The target is a PqqD family protein from Deinococcus.

Target sequence: MTRRCLRGASIVCGMDTKMIWTTTPEVMATELPDAVVILDEGGEMYQLSGVARAIWLALPADLETLTATVTAQFEVGVQAAQADISAFLSEMTQKGLLTQSG

Starting minibinder sequence: NNFFKDQIQSSKEVIEVKKKQGFDKAYEKAKNAMTFEERKEYTLDVLKKNVSEEDYKKLKKIIDSLDPNDDEKSFLVFVIIFLIMEQLLQ

Predicted starting complex, target first:
């Protein structure tokens, strides 16, 4: 049964209606043990490591899910992680590597 | 506090790090084994035979965007393309 969201309901409901970041369809990427390497449509290459790699591999996702993923794998505070992840997502979107929907 | 510092590297930054560390002899031999046009022709042929038409079109667009005179960046991109193809074939 598909989970249904009710207004004013649980945290799970909020995740279904929140901003979702997704990788841009035109980019090509490959996962390496310690990195993700991305080629964009214009031939630029980006290498993501550490937390950036973990975030990329967890997409598509909203900010709450990404924050949980990062704090589960790295010893960082929740509020600091959320702020830095939000800035990272904005930077990647500016570069054309992510799109957002919601 | 930005724990993402140094975790996103562009092709320019990757090439700069490799130059400081000295390039591996095997890497330099592979880079010098073909001209840009030879590598492009070979790579496109291999891709066309092995990946979907959709993925081929995306990868060809990337290869067509490469500057033939930027030897270091172009070779790095070709290396990554083969890693992408290997992953697509799994």
């Amino acid at each position: 049964m598909t989970r249904r969201c009710l207004r004013g309901a649980s945290i799970v409901c909020g995740m279904d209606t929140k901003m979702i970041w997704t990788t841009t369809p035109e980019v090509m990427a490959t996962e390496l043990p310690d990195a993700v390497v991305i080629l964009d449509e214009g031939g630029e290459m980006y290498q993501l490591s550490g937390v950036a790699r973990a975030i990329w591999l967890a997409l598509p996702a909203d900010l709450e899910t990404l924050t949980a993923t990062v704090t589960a794998q790295f010893e960082v505070g929740v509020q600091a992680a959320q702020a830095d992840i939000s800035a990272f997502l904005s930077e990647m979107t500016q570069k054309g590597l992510l799109t957002q929907s919601g | 506090n930005n724990f993402f510092k140094d975790q996103i590297q562009s092709s320019k930054e990757v090439i700069e790090v490799k130059k400081k560390q000295g390039f591996d002899k095997a890497y330099e031999k592979a880079k010098n084994a073909m001209t840009f046009e030879e590598r492009k022709e070979y790579t496109l042929d291999v891709l066309k035979k092995n990946v979907s038409e959709e993925d081929y079109k995306k990868l060809k667009k990337i290869i067509d965007s490469l500057d033939p005179n930027d030897d270091e960046k172009s070779f790095l991109v070709f290396v990554i393309i083969f890693l992408i193809m290997e992953q697509l074939l799994q």

The structures and binding effects described here may be plausible, but all are computed and none has been measured.

The first step is Ser11→Phe, at the start of the binder's first helix. The serine hydrogen-bonds to target Glu44 and lies against target Met45, pairing with its backbone. Our model estimates that the mutation diminishes binding. Phenylalanine touches target Val37 and Met45 but makes neither hydrogen bond, so a small polar residue seems to suit this strand edge better than a greasy ring.

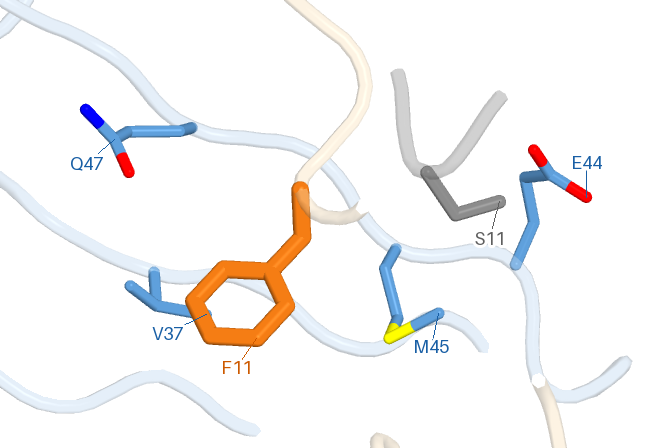
Ser11→Phe near target Val37, Glu44, Met45 and Gln47, with the old side chain gray, the new one orange and target residues blue. Each close-up shows one of several predicted models, with close polar atoms joined by dashes; the text counts only contacts that most of the models share.

Ile84→Val shortens a side chain in the binder's fifth helix that rests on target Met28, Thr30 and Leu39. Versus the working design, still the starting sequence, this variant is probably the weaker binder. Valine keeps the first two contacts but no longer reaches Leu39, suggesting that isoleucine's extra carbon helps fill the space over the target's strands.

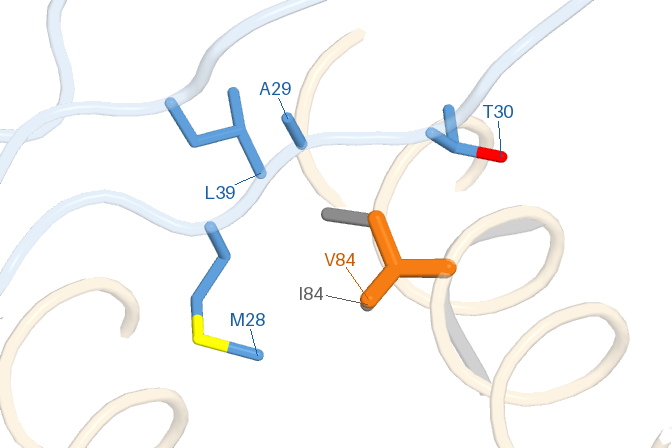
Ile84→Val with target Met28, Ala29, Thr30 and Leu39.

One turn earlier, Ile80→Leu reshapes a binder residue that covers target Val37 and Leu39. The thing to know is that it is predicted to weaken the interaction. Leucine retains both partners and adds target Met45, so the contacts alone do not explain the loss. Isoleucine's branching may simply fit this surface better.

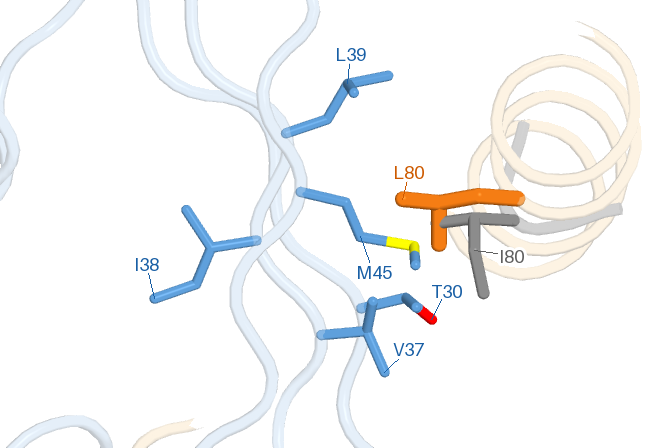
Ile80→Leu with target Thr30, Val37, Ile38, Leu39 and Met45.

Lys58→Arg is in the binder's fourth helix, where the lysine lies along target Met28 and hydrogen-bonds to the backbone of target Pro25. The predicted change in binding is essentially none, and lysine stays. Arginine only grazes those two residues, and binder Ser65 loses its hydrogen bond to target Gly42. Neither bond appears to contribute much.

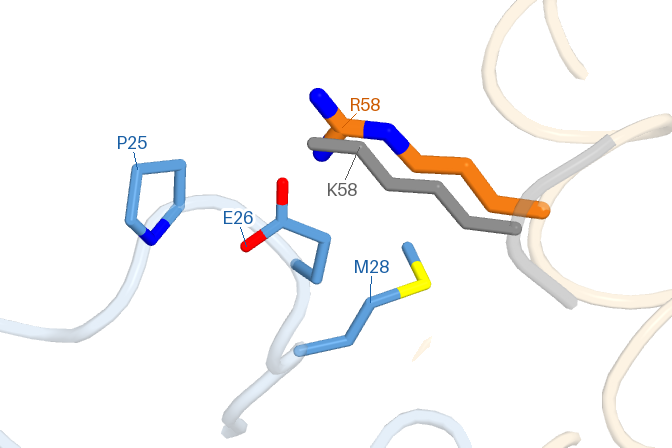
Lys58→Arg with target Pro25, Glu26 and Met28.

Gln7→Val falls in the binder's N-terminal loop. The glutamine pairs backbone to backbone with target Ser49, contacts Ser49 and Gly50, and hydrogen-bonds to the main chain of Val51 and Ala52. The model estimates that binding is about unchanged, and the mutation is not kept. Valine preserves the backbone pairing and sits against Ser49 and Ala52, which may offset the lost side-chain hydrogen bonds.

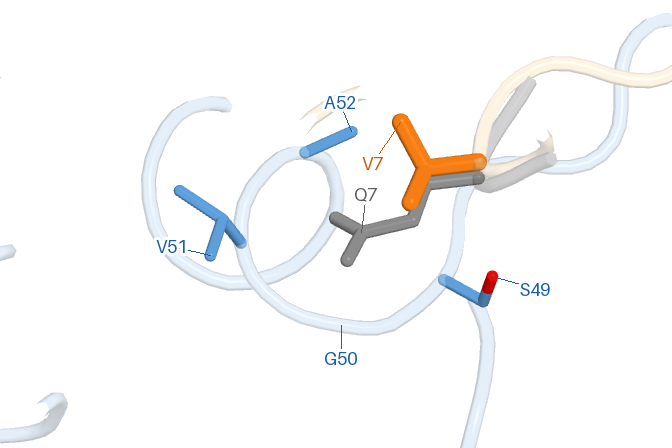
Gln7→Val with target Ser49, Gly50, Val51 and Ala52.

Next door, Ile8→Trp enlarges a binder residue that nestles against target Leu48 and Phe88. Compared with the working design, the variant is probably about as good a binder, so isoleucine remains. Tryptophan additionally reaches target Tyr46, Glu91, Met92 and Lys95, while binder Gln7 loses its hydrogen bond to target Ala52. There seems to be room for a large ring, but no net reward for it.

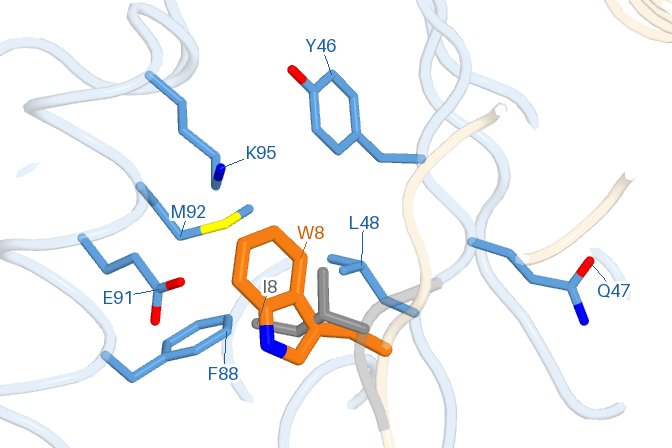
Ile8→Trp with target Tyr46, Leu48, Phe88, Glu91, Met92 and Lys95.

Leu59→Met changes a fourth-helix residue whose only partner is target Met28. What matters is that it is expected to leave the interaction much as it was, and it is not adopted. Methionine makes the same contact, so either hydrophobic side chain apparently serves.

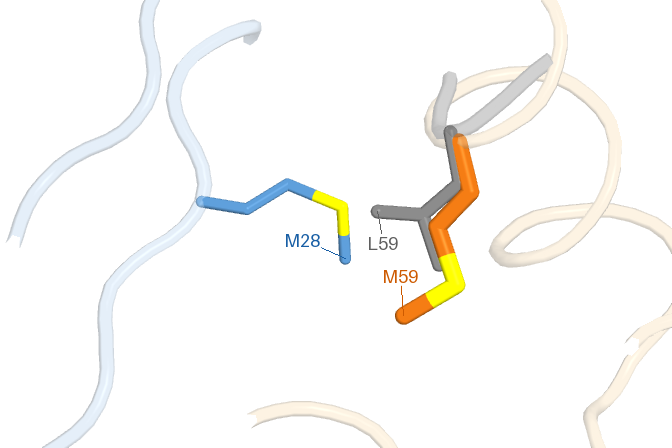
Leu59→Met beside target Met28.

The next step combines Phe4→Met and Lys58→Gln. Binder Phe4 sits among target Val51, Ala52, Ile55, Asp84, Ile85 and Phe88, a largely hydrophobic site between helices, while Lys58 meets target Pro25 and Met28. The computed effect on binding is a large decrease. Met4 no longer reaches Ile85, whereas Gln58 hydrogen-bonds to the backbone of target Pro25, Glu26 and Val27. Since position 58 tolerates arginine, losing the rigid aromatic ring is the likelier cause, though neither mutation is tested alone.

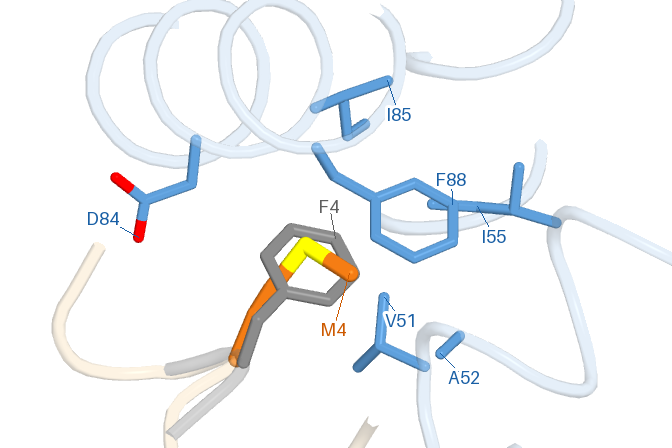
Phe4→Met with target Val51, Ala52, Ile55, Asp84, Ile85 and Phe88.

Lys73→Thr and Ile84→Thr both alter the fifth helix. Binder Lys73 forms a salt bridge with target Glu44, and Ile84 spans target Met28, Thr30 and Leu39. Our model estimates that the pair sharply diminishes binding. Thr73 has no lasting partner, and Thr84 hydrogen-bonds to target Thr30 but misses Leu39, as valine does. Binder Gln87 also lets go of the Thr30 side chain. The lost salt bridge and the thinner hydrophobic cover could both contribute.

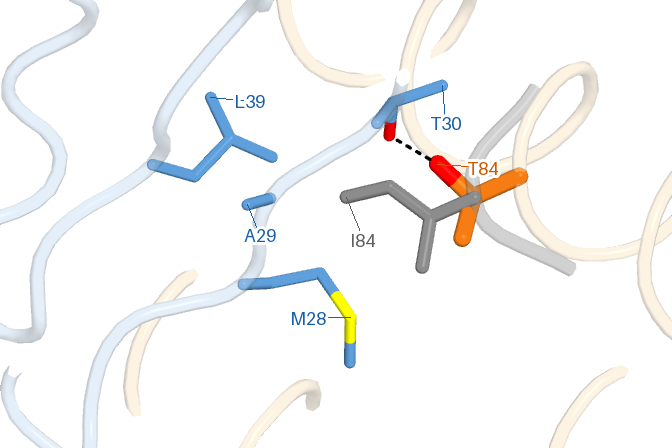
Ile84→Thr with target Met28, Ala29, Thr30 and Leu39.

Ser10→Thr comes together with Leu59→Lys. Binder Ser10, at the end of the N-terminal loop, only brushes target Met45 and Tyr46, and Leu59 leans on target Met28. Versus the working design, this is probably a far weaker binder. It cannot be placed reliably on the target, so its contacts are unknown. A charge in a hydrophobic contact is a plausible problem, as is a branched residue restricting the loop.

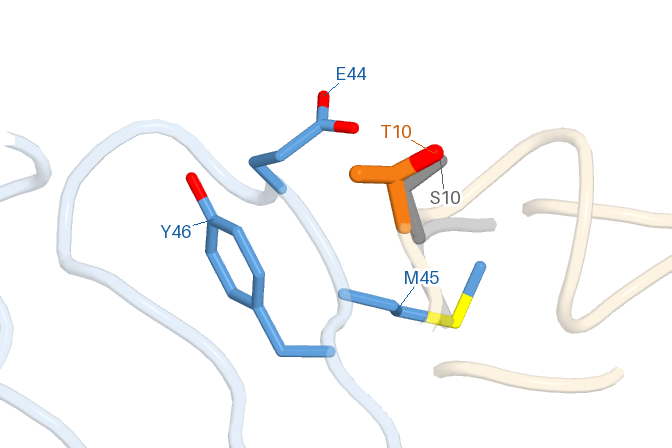
Ser10→Thr with target Glu44, Met45 and Tyr46.

Leu83→Phe and Ile84→Gly change neighbors in the fifth helix. Binder Leu83 hardly reaches target Thr30, while Ile84 covers target Met28, Thr30 and Leu39. The point to note is that they are predicted to weaken the interaction greatly. No dependable binding arrangement emerges. Glycine removes the whole side chain and tends to destabilize helices, which fits the earlier losses at 84, but the phenylalanine may share the blame.

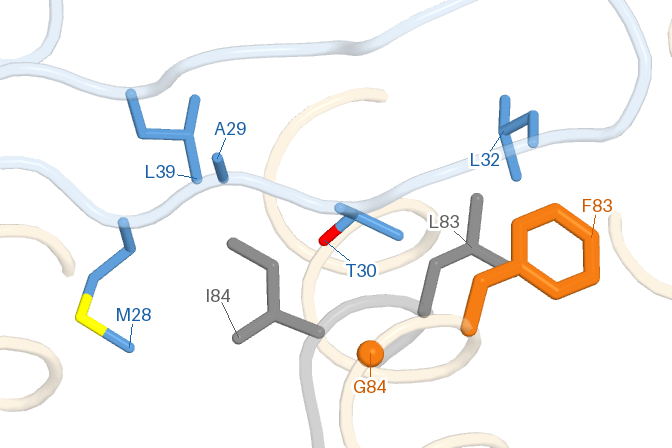
Leu83→Phe and Ile84→Gly with target Met28, Ala29, Thr30, Leu32 and Leu39.

Lys73→Ala and Leu83→Ile replace the binder's salt-bridge partner for target Glu44 and its glancing contact with target Thr30. The predicted change in binding is a steep fall. Ala73 makes no persistent contact, Ile83 just skims target Leu32, and binder Ser65 loses its bond to target Gly42. Both variants lacking Lys73 fare badly, which points toward the salt bridge, although each carries a second mutation.

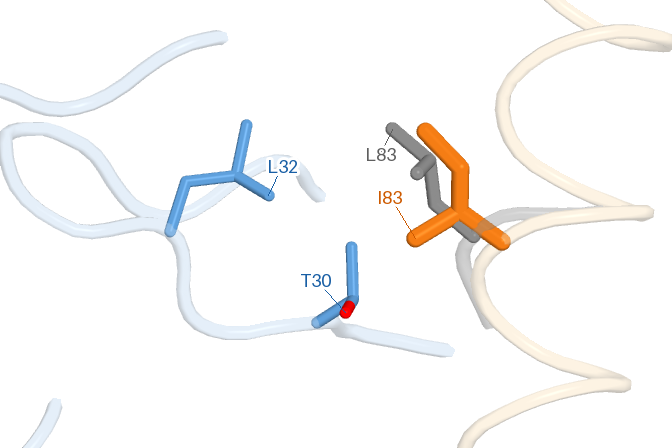
Leu83→Ile with target Thr30 and Leu32.

Leu59→Trp is paired with Gln87→Leu. Binder Leu59 touches target Met28, and Gln87, late in the fifth helix, hydrogen-bonds to target Thr30 and the backbone of Ala29 and Glu31. The model estimates that binding is greatly diminished. The variant's placement is too uncertain to read contacts from. Leucine's side chain cannot form those hydrogen bonds and tryptophan may crowd Met28, so either could be responsible.

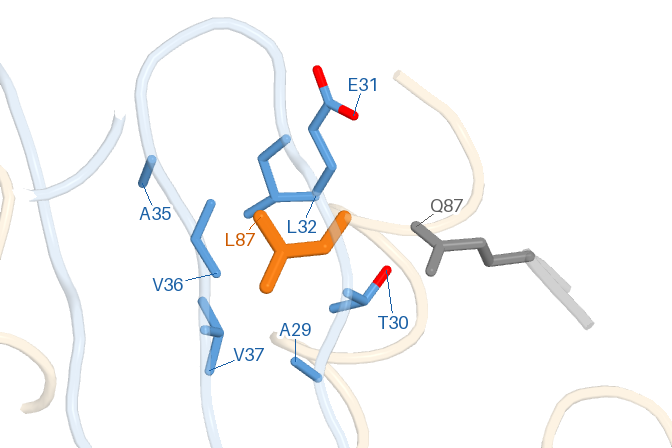
Gln87→Leu, with the variant laid onto the earlier design's pose, near target Ala29, Thr30, Glu31 and Leu32.

Lys49→Glu reverses a charge in the binder's third helix, at a residue with no consistent target contact. Against the working design, the variant is probably the stronger binder, and it becomes the new working design. Glutamate does not engage the target either. Elsewhere, binder Ile15 replaces Val14 against target Met45, Ser11 gains a hydrogen bond to that residue's backbone, and Asp55 meets target Met28. The effect may be indirect, through how the binder's helices settle, but the contacts give no clear cause.

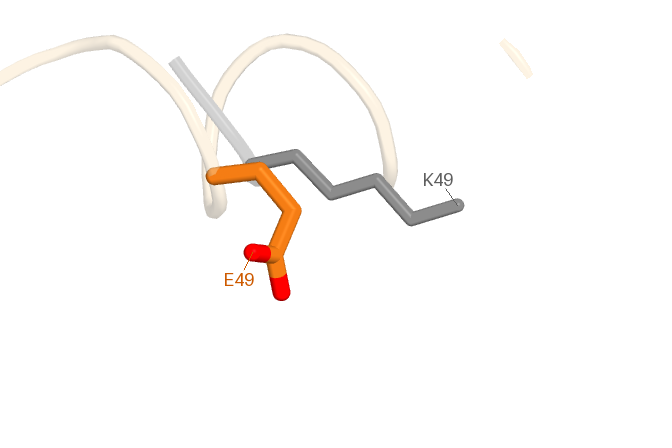
Lys49→Glu, with no target residue close enough to be drawn.

On this Glu49 background, Gln9→Leu changes a binder loop residue that pairs with target Gln47 through its backbone. The thing to know is that it is predicted to strengthen the interaction, so it is carried forward. Leucine keeps the pairing and lays its side chain against Gln47. That added nonpolar cover may help, perhaps by sheltering the backbone bond from water.

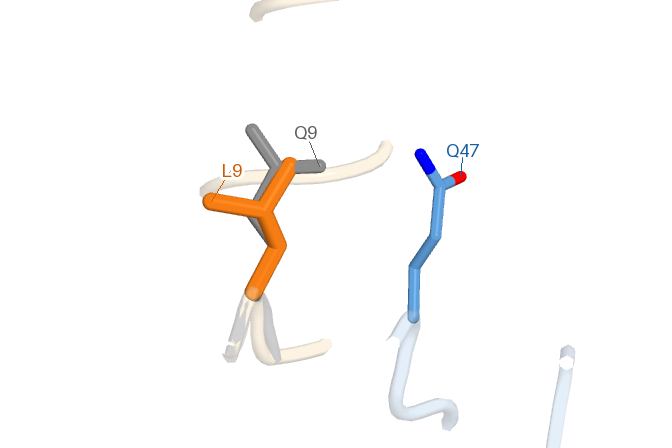
Gln9→Leu beside target Gln47.

Leu9→Pro and Leu88→Trp act near opposite ends of the binder. Leu9 holds target Gln47 by backbone and side chain, and Leu88, in the fifth helix, only grazes target Met28. The computed effect is a large drop in binding. Trp88 settles against Met28 and Pro9 touches target Phe88, but the Gln47 pairing disappears, along with binder Gln7's pairing to target Ser49. Proline has no backbone NH and probably disrupts this strand-like stretch, though tryptophan's share is unknown.

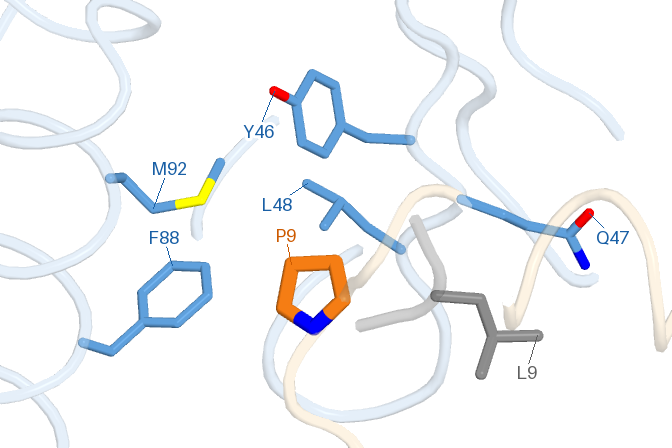
Leu9→Pro with target Tyr46, Gln47, Leu48, Phe88 and Met92.

Val77→Thr swaps a methyl for a hydroxyl in the fifth helix, where the valine contacts target Leu39 and Met45. Our model estimates that this diminishes binding. Threonine keeps only Leu39, and binder Ile15 also parts from Met45. Since the two side chains are so alike in shape, polarity is the likely mismatch with this hydrophobic patch.

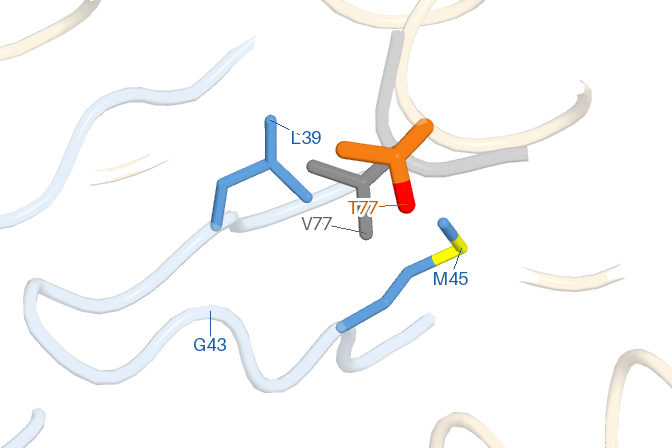
Val77→Thr with target Leu39, Gly43 and Met45.

Phe3→Met and Ser10→Gly both lie in the N-terminal loop. In the working design, binder Phe3 contacts target Val51, Val70, Val76 and Asp84, and Ser10 rests against target Tyr46. The double variant is probably the stronger binder, and both mutations join the working design. Met3 trades target Val70 for Ala81, while Gly10 makes only slight contact with target Met45 and Tyr46. Methionine may adapt better to its site, or glycine may relax the turn into the first helix; the two cannot be separated.

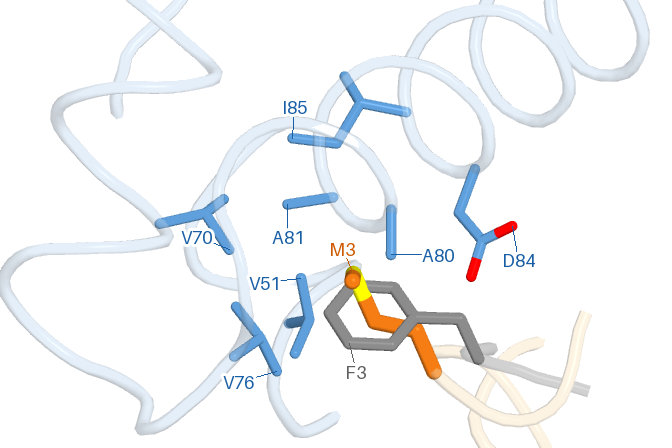
Phe3→Met with target Val51, Val70, Val76, Ala81 and Asp84.

Leu9→Tyr is combined with Ser11→Pro. Binder Leu9 pairs with the backbone of target Gln47, and Ser11 hydrogen-bonds to target Glu44 and Met45. What matters here is that the interaction is predicted to weaken, so neither is kept. Tyr9 preserves its pairing, but Pro11 lies against target Glu44 and Tyr46 without the serine's hydrogen bonds. Other contacts shift, including a new bond from binder Lys18 to target Gln47. The loss echoes Ser11→Phe, although tyrosine may contribute too.

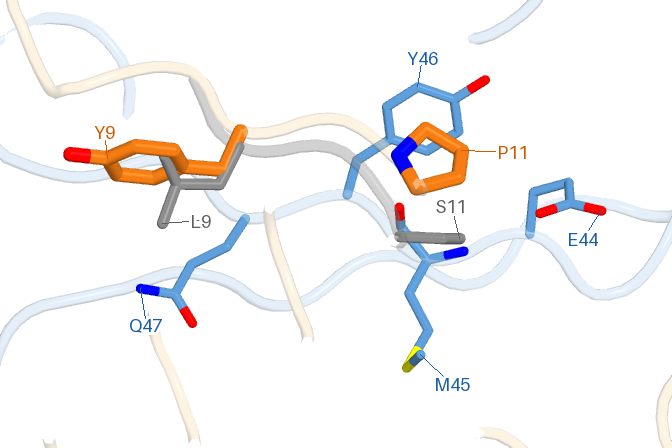
Leu9→Tyr and Ser11→Pro with target Glu44, Met45, Tyr46 and Gln47.

The best design overall carries Phe3→Met, Gln9→Leu, Ser10→Gly and Lys49→Glu. It is predicted to bind far better than the starting design, with a confidently modelled interface.

Final sequence: NNMFKDQILGSKEVIEVKKKQGFDKAYEKAKNAMTFEERKEYTLDVLKENVSEEDYKKLKKIIDSLDPNDDEKSFLVFVIIFLIMEQLLQ

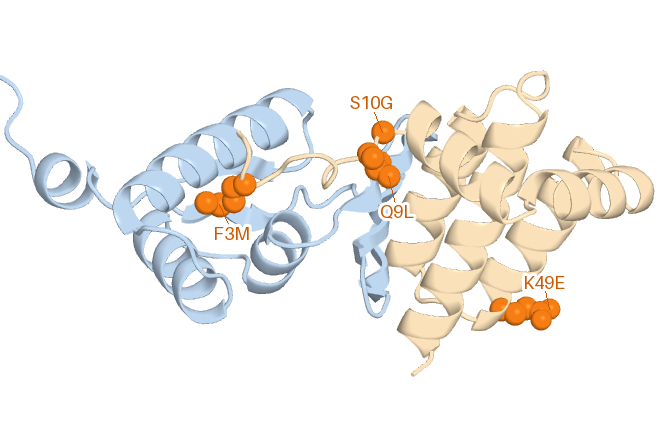
The whole final complex, with the target pale blue, the binder pale orange and the side chains that differ from the start as orange spheres.

The predictions favor a binder that holds this target with both an extended loop and a helical face. In the loop, they favor hydrophobic residues at binder positions 3 and 4 against the target's helices, with phenylalanine the safer choice at 4. Positions 7 and 9 should keep their backbone pairing with target Ser49 and Gln47, and position 11 prefers a serine that can bond to target Glu44 and Met45. Leucine is favored at 9, although its side-chain contact with Gln47 does not persist in the final model. Met3 and Gly10 are supported only as a pair, and Glu49 helps for reasons that remain unclear.

On the helical face, the predictions favor binder Val77, Ile80 and Ile84 over the hydrophobic surface around target Leu39, where even conservative replacements cost predicted binding. Leucine or methionine suits binder position 59 against target Met28. Binder Lys73, opposite target Glu44, and Gln87, along target Ala29 to Glu31, are worth keeping, though that evidence comes only from double mutations. The side chains at binder positions 7, 8 and 58 allow some latitude. The changes to avoid are shrinking position 84, making 77 polar, and putting proline where the binder's backbone pairs with the target's strand.